# Editing a nanobody against a Cryptococcus inhibitor I9 domain-containing protein

The target is an inhibitor I9 domain-containing protein from Cryptococcus: MQINTRPLYALILLVTVSFLAYAYYHFPSTQLVVLDTMPEQNIIVQFKKTSSSDERQKAISELTSKGAKIVSDDHVDSKLMPFITVSYPKSDFSALENQFGGGSHNAINHLEADQEVRIQ

The starting nanobody, numbered sequentially along its chain, is: QVQLVESGGGSVQAGGSLRLSCAASGSDVDIYGLGWFRQAPGKEREGVAALDILRGKTYYANSVKGRFTVSLDNAKNTVYLQMNSLKPEDTALYYCAAQVIGRPVTLDPSAYNYWGQGTQVTVSA

A model of the two together, with the target as the first chain:
């Protein structure tokens, strides 16, 4: 006597899919994971005075392609000291600094986290 | 080299206002801070106001807080000192100075490497 297991697997699949959908919509850990990956900080991007405006704009495009968001660019062509401020995830700053911040980039001299909330 | 040229000094009655200007130019030197300093006869030079260019943060001596405002017009490379509610004790020679080392901006004159010639402010009672 053999028991047909096909309806049993279909039922198990339906229950597991429904449970996963229910857990996805009702468990805050999924939403918290998204929120935890997004705490951002302001980063000052200082340009080399020797870089051109075109080189700076290209560097800005490289930064935004990595997910940086422009906060302020009103000093990008400053003759006193050219810089912008961008927003970027805190957890990823070390990777961004390693890629752009060593002075080897043709337009970027230095990256620095803006520690305004550091009033501790 | 950094060159700093002050203007806007003059005479005013107590309670009046003046705006000082300092045109800054630097060829290959980054300017991290711009400050205003003053020296009255027989007194030591003292910090009045300073601006951190990277952070836009401003610092004021206690004697001028709420009365003086430092600001930057980046397009003109010019820093301003708006002086309101002037008092006779504000009478002094006012200097613009530049800090070119990327350390925290301060009101200590020893942190500043480049200085203007000064502009006189005289406040009569």

All structures and binding outcomes described here come from computation, and none has been measured.

## R55G

The first edit removes the side chain of the binder's R55, in CDR2, which rests against target I44 and forms a salt bridge with target E112. With R55G in place, the binder is predicted to underperform the template, meaning the best design so far, here the starting sequence. G55 only grazes target I44 and F83, and binder Y32 loses its hydrogen bond to target Q46. Binder R103 takes up the pairing with E112, and binder I53 meets target L80, but these gains apparently fail to compensate. The edit is dropped.

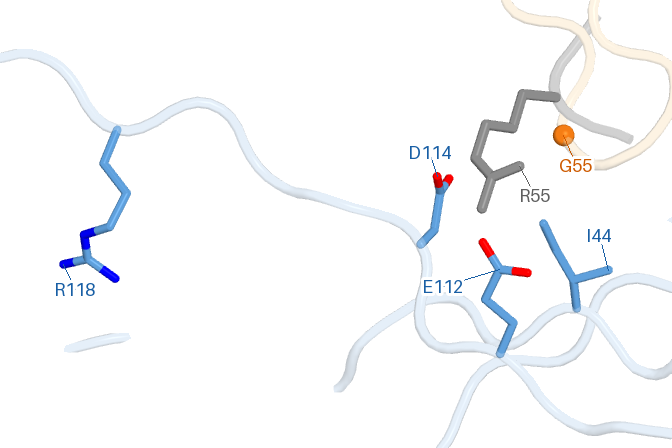
R55G is shown with the old side chain in gray, the new residue in orange, and target I44, E112, D114 and R118 in blue. In every panel, a dashed line is a polar contact in that particular model; the description keeps to bonds found in a majority of the models.

## I31Q

Binder I31, in CDR1, lies against target L80, and their backbones share a hydrogen bond. I31Q yields a much looser binder in the prediction and is discarded. The design cannot be placed reliably on the target. Glutamine could still make the backbone bond, so the likelier problem is its polar amide, a poor partner for leucine.

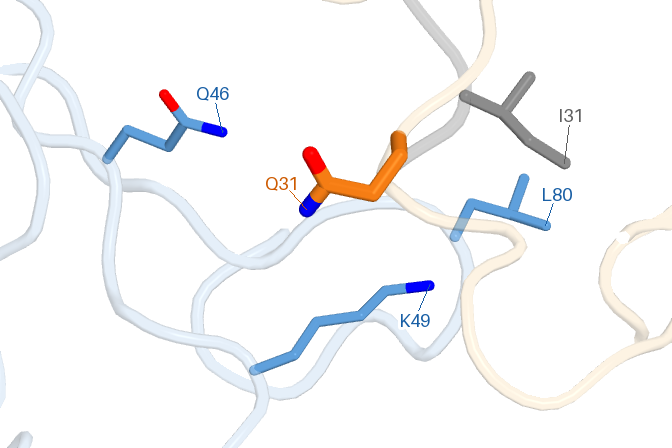
I31Q is laid onto the template's pose beside target Q46, K49 and L80.

## D28S/Y32I

Two CDR1 residues change together: D28, which skims target K49, and Y32, which hydrogen-bonds to target Q46 and contacts target M81. D28S/Y32I is expected to impair binding severely, and the template stands. No dependable binding mode emerges. Isoleucine lacks both the ring and the hydroxyl of tyrosine, a plausible cause of the loss, although the two edits cannot be separated.

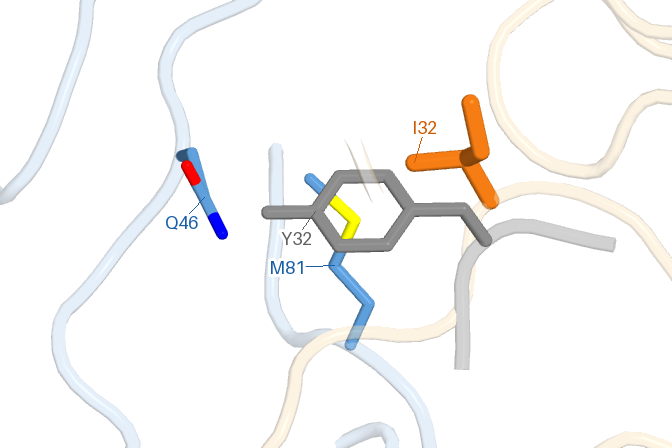
Y32I is shown with target Q46 and M81.

## I31A

This edit shortens binder I31, the partner of target L80, to a methyl side chain. The I31A variant shows greatly reduced predicted binding and is set aside, its position on the target uncertain. Alanine is nonpolar but small, so this result and I31Q together suggest that the site needs enough hydrophobic surface to cover the leucine.

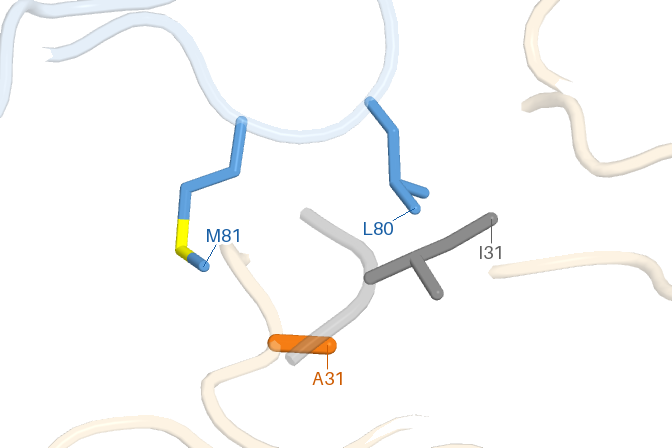
I31A is shown with target L80 and M81.

## G26W

Binder G26, at the start of CDR1, makes only glancing contact with target K49 and K79. When it becomes tryptophan, modelled binding worsens sharply, so glycine stays. The complex is too uncertain to yield new contacts. The indole may be hard to accommodate, or the loop may depend on backbone angles that glycine adopts more easily than other residues.

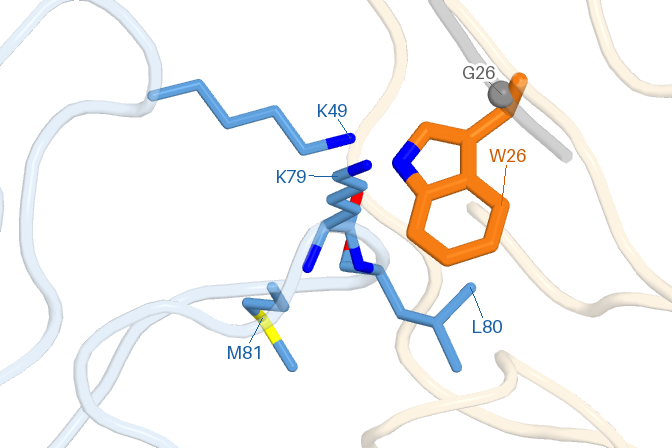
G26W is superimposed on the template's pose with target K49, K79, L80 and M81.

## L34T

Binder L34, at the other end of CDR1, scarcely reaches target L80. Predicted binding after L34T is worse than that of the template, which keeps its leucine. The design has no well-defined placement, and so faint a contact does little to explain the loss. This position usually points into a nanobody's core, where a smaller, polar residue might weaken support for the loop.

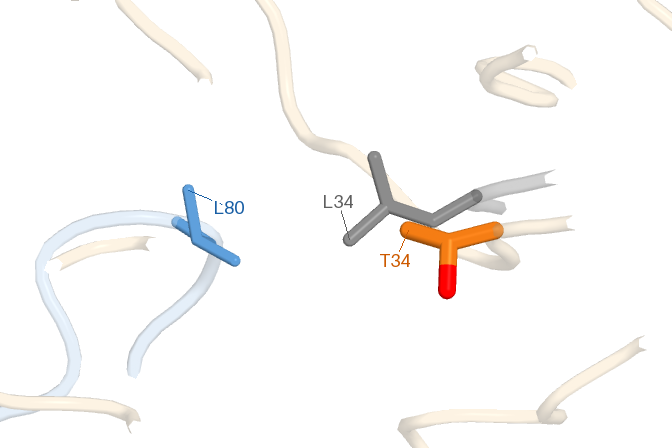
L34T is shown with target L80.

## D30F/Y32L

Binder D30 and Y32 each form a hydrogen bond to target Q46 and lean on target M81. With D30F/Y32L in place, the binder is computed to fall far short of the template, and neither edit is kept. Its docking is unresolved. Both new side chains could suit methionine, but neither can hydrogen-bond to glutamine, so the pair may leave Q46 without its polar partners.

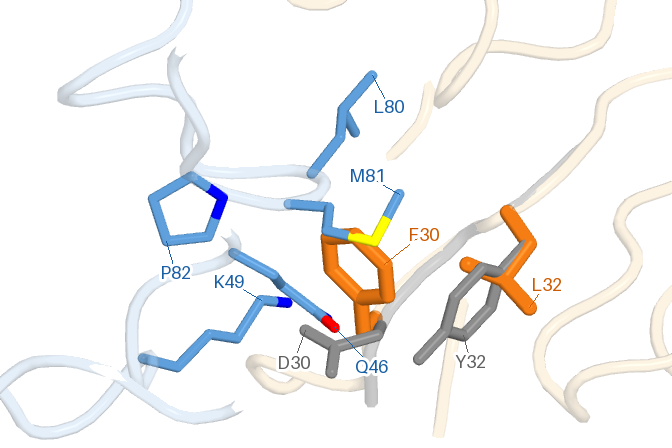
D30F/Y32L is laid onto the template's pose among target Q46, K49, L80, M81 and P82.

## I31F

Phenylalanine now replaces binder I31, which engages target L80 through close contact and a backbone hydrogen bond. I31F is predicted to yield a tighter binder, and this design becomes the template. F31 keeps both interactions and adds no new partner, so the contacts alone do not explain the gain. The broad nonpolar ring may cover L80 more fully, which would agree with the losses for polar glutamine and small alanine.

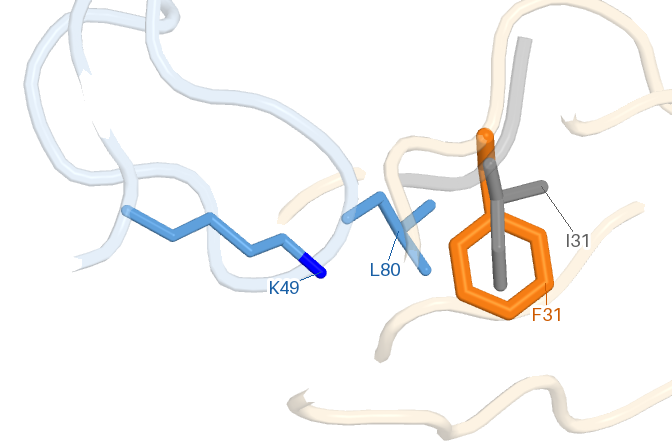
I31F is shown with target K49 and L80.

## G26S

In the new template, the backbone of binder G26 forms a hydrogen bond to target K49. G26S is expected to impair binding and is not adopted. S26 preserves that bond, but binder Y32 no longer presses against target Q46, and binder I53 loses its contact with target M81. Since small and large replacements both fare worse, glycine probably permits a loop shape that seats other residues well.

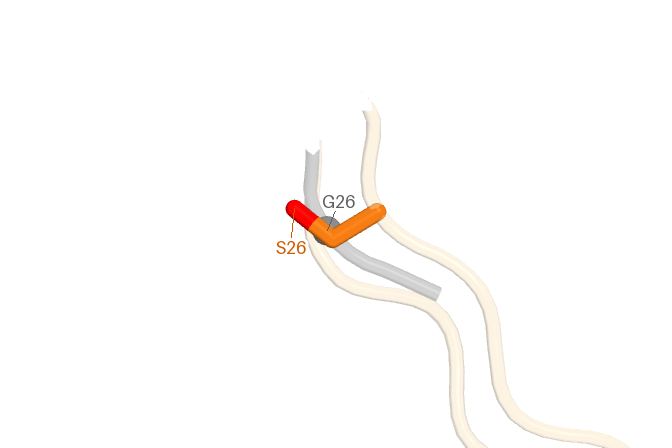
G26S is shown alone, with no target residue near enough to be drawn.

## I53F

Binder I53, in CDR2, sits against target M81. The I53F variant shows much weaker modelled binding, and isoleucine is retained. No trustworthy arrangement of the two proteins is found. The substitution that helps at position 31 thus does not transfer here, perhaps because a rigid ring lacks room beside a methionine already flanked by binder D30, Y32 and L54.

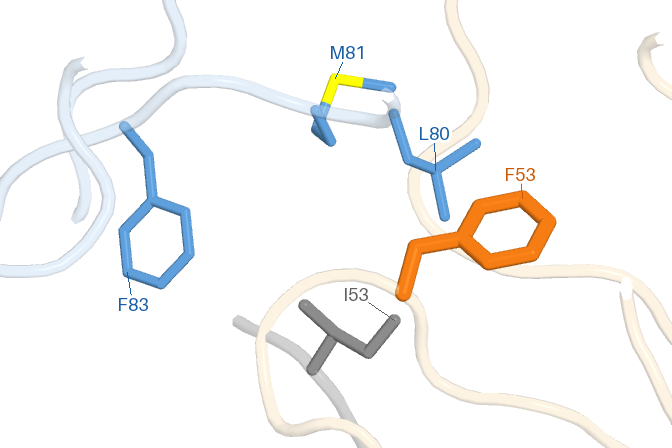
I53F is shown with target L80, M81 and F83.

## I53W

The same binder residue, I53, with its contact to target M81, is next exchanged for tryptophan. The predicted consequence is a steep decline in binding, which leaves the template unchanged. The binder's orientation is again in doubt. Two aromatic replacements with the same outcome suggest that size and shape limit this position, however hydrophobic the side chain.

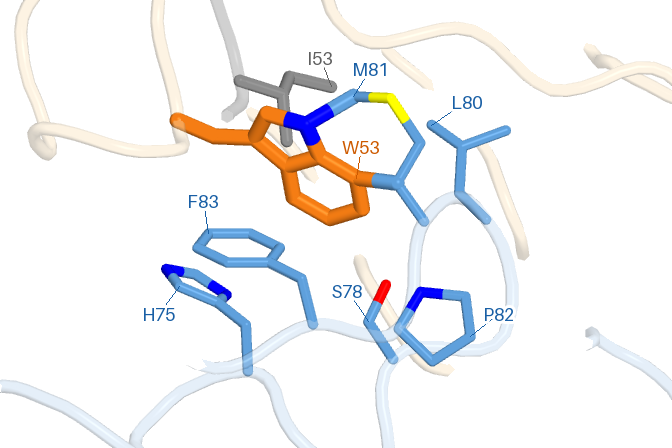
I53W is shown with target H75, S78, L80, M81, P82 and F83.

## D30R

This edit reverses the charge of binder D30, which hydrogen-bonds to target Q46 and touches target M81. Computed binding after D30R is far worse than that of the template, so aspartate remains. The modelled complex is unreliable. A long, positive side chain may disrupt the bond to Q46 and be repelled by nearby target K49. A preference for a short hydrogen-bond acceptor would also fit D30F/Y32L.

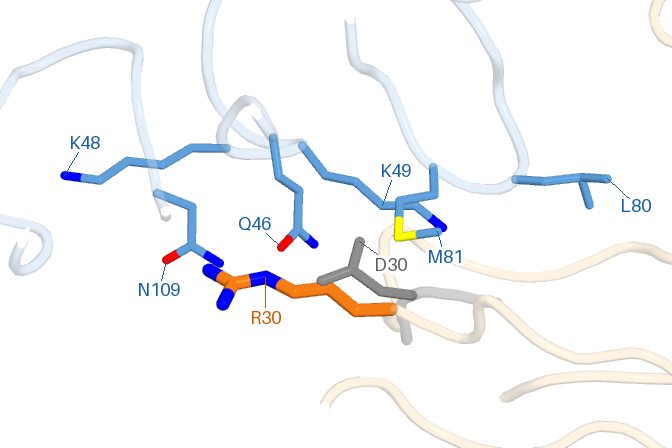
D30R is superimposed on the template's pose with target Q46, K48, K49, L80, M81 and N109.

## G33A/L54A

Binder G33, in CDR1, has no consistent contact with the target, whereas L54, in CDR2, lies across target I44, M81 and F83. With G33A/L54A in place, the binder is predicted to outperform the template, and both edits are carried forward alongside I31F.

A33 likewise has no steady partner, and A54 still meets I44 and F83. Neither A54 nor binder I53 now sits firmly against M81, while binder R55 gains a contact with target D114. The smaller residue at 54 may let CDR2 settle toward the target's acidic residues, and alanine at 33 may stiffen CDR1. Neither edit is tested alone, so the credit belongs to the pair.

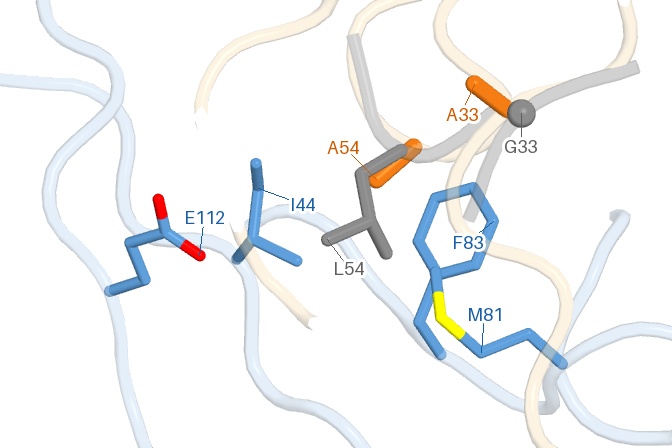
G33A/L54A is shown with target I44, M81, F83 and E112.

## G102H

Binder G102, in CDR3, makes no lasting contact with the target. Applied to the template, G102H yields a binder modelled as tighter, and the edit is kept. H102 rests against target H110 and forms a hydrogen bond to target E112, both strand residues. Histidine offers a flat ring and a hydrogen-bond donor suited to a carboxylate, so the gain likely comes from extending the interface into CDR3.

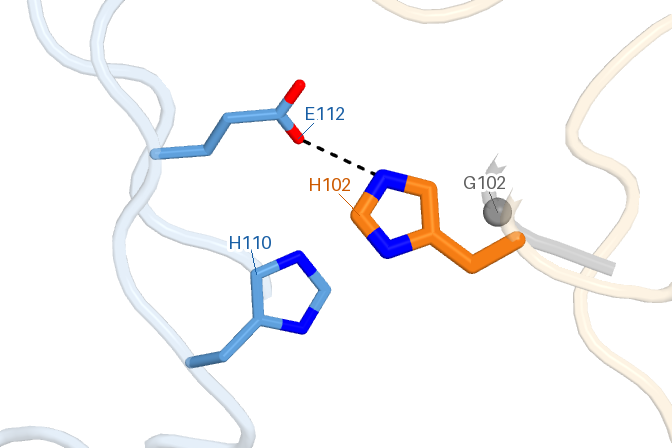
G102H is shown with target H110 and E112.

## R55S

Binder R55 now touches target I44, forms salt bridges with target E112 and D114, and hydrogen-bonds to the backbone of target A113. R55S is predicted to impair binding, and arginine stays. S55 only brushes target I44, D114 and R118. Like glycine, serine presumably lacks the length to cover I44 and the charge to pair with the acidic residues.

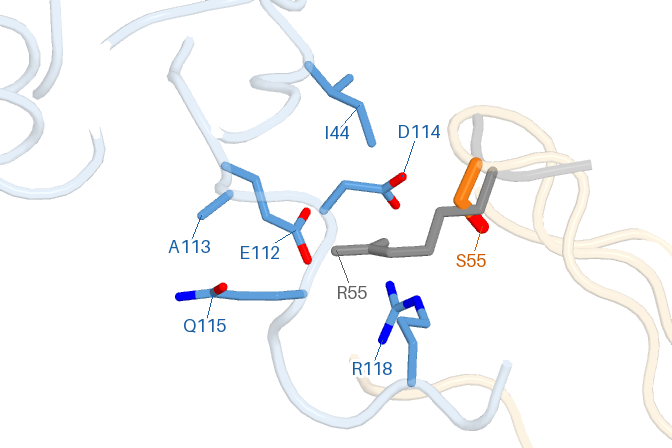
R55S is shown with target I44, E112, A113, D114, Q115 and R118.

## S27D

Binder S27, in CDR1, has a marginal contact with target K49. The S27D variant shows essentially unchanged predicted binding and does not replace the template. D27 remains at the fringe of K49, forming no salt bridge despite the opposite charges, which suggests a peripheral position. Binder R55 gains a contact with target Q115, and binder Y59 with target I119, without evident benefit.

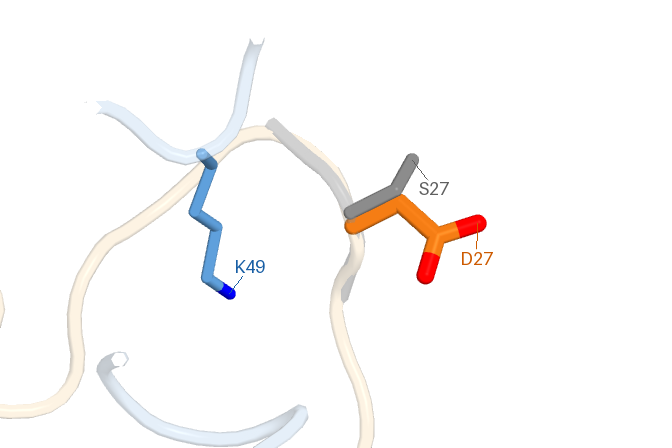
S27D is shown with target K49.

## S27N/R55K

This design alters binder S27, at the edge of target K49, and binder R55, which engages target I44, E112, A113 and D114. Under the two edits, computed binding holds about level, and the template is retained. N27 hardly reaches K49. K55 lies against I44 and D114 and keeps the salt bridge to E112, though the bridge to D114 and the bond to A113 are gone. Unless the edits offset each other, a long, positive side chain seems to supply most of what position 55 needs.

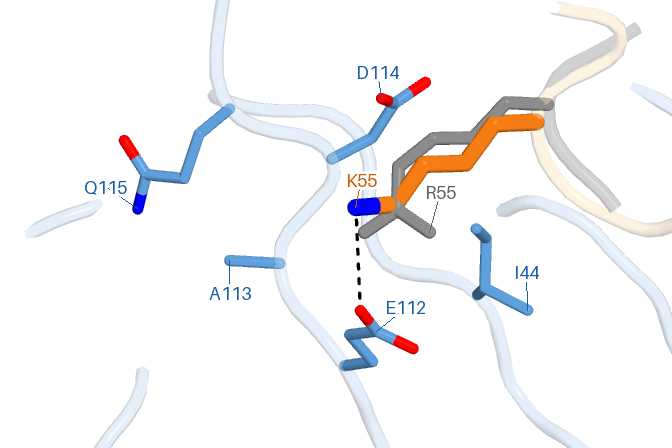
R55K is shown with target I44, E112, A113, D114 and Q115.

## Y32F/I53T

Binder Y32 hydrogen-bonds to target Q46 and nestles against both it and target M81, while binder I53 now only skirts target M81 and F83. Binding after Y32F/I53T is predicted to be far worse than that of the template, and both edits are discarded. The design cannot be positioned with confidence. Loss of the tyrosine hydroxyl would fit the earlier results involving Y32, but a polar threonine beside nonpolar target residues could also be responsible.

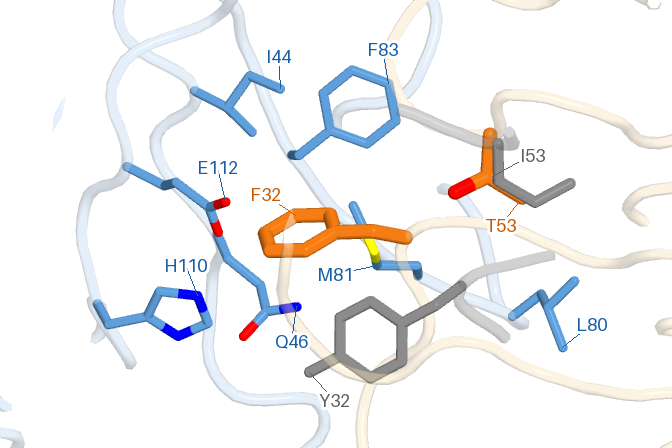
Y32F/I53T is shown with target I44, Q46, L80, M81, F83, H110 and E112.

## I31F/G33A/L54A/G102H

The best design overall carries I31F/G33A/L54A/G102H. It is predicted to bind far better than the starting nanobody, and its interface is modelled with confidence.

Its sequence is: QVQLVESGGGSVQAGGSLRLSCAASGSDVDFYALGWFRQAPGKEREGVAALDIARGKTYYANSVKGRFTVSLDNAKNTVYLQMNSLKPEDTALYYCAAQVIHRPVTLDPSAYNYWGQGTQVTVSA

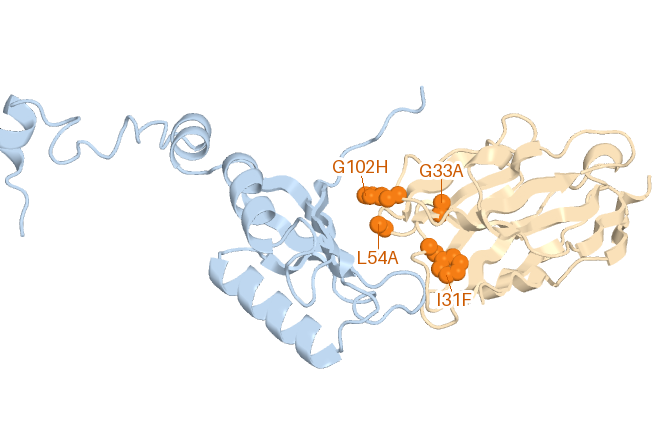
The whole complex is shown with the target in pale blue, the binder in pale orange, and the side chains of I31F/G33A/L54A/G102H as orange spheres.

Against this target, the predictions favor a CDR1 fitted closely to target Q46, K49, L80 and M81. Binder position 31 does best with a large hydrophobic side chain against L80, with phenylalanine ahead of isoleucine. Binder D30 and Y32 supply hydrogen bonds to Q46 while flanking M81, and both are worth keeping, although the evidence for Y32 comes only from paired edits. Binder G26 and V29 hold K49 through their backbones, and framework residues N74 and N77 add contacts with target H75 and L80, respectively.

Elsewhere, the predictions favor a long, positive side chain at binder position 55, spanning target I44 and E112, and histidine at 102 to meet target H110 and E112. Alanine at 54, against target I44 and F83, is favored in combination with alanine at 33, while position 27 tolerates the small polar alternatives tried. The binder edits to avoid, by the same predictions, are small or polar residues at 31, arginine at 30, aromatic rings at 53, short uncharged residues at 55, threonine at 34, and replacement of the glycine at 26.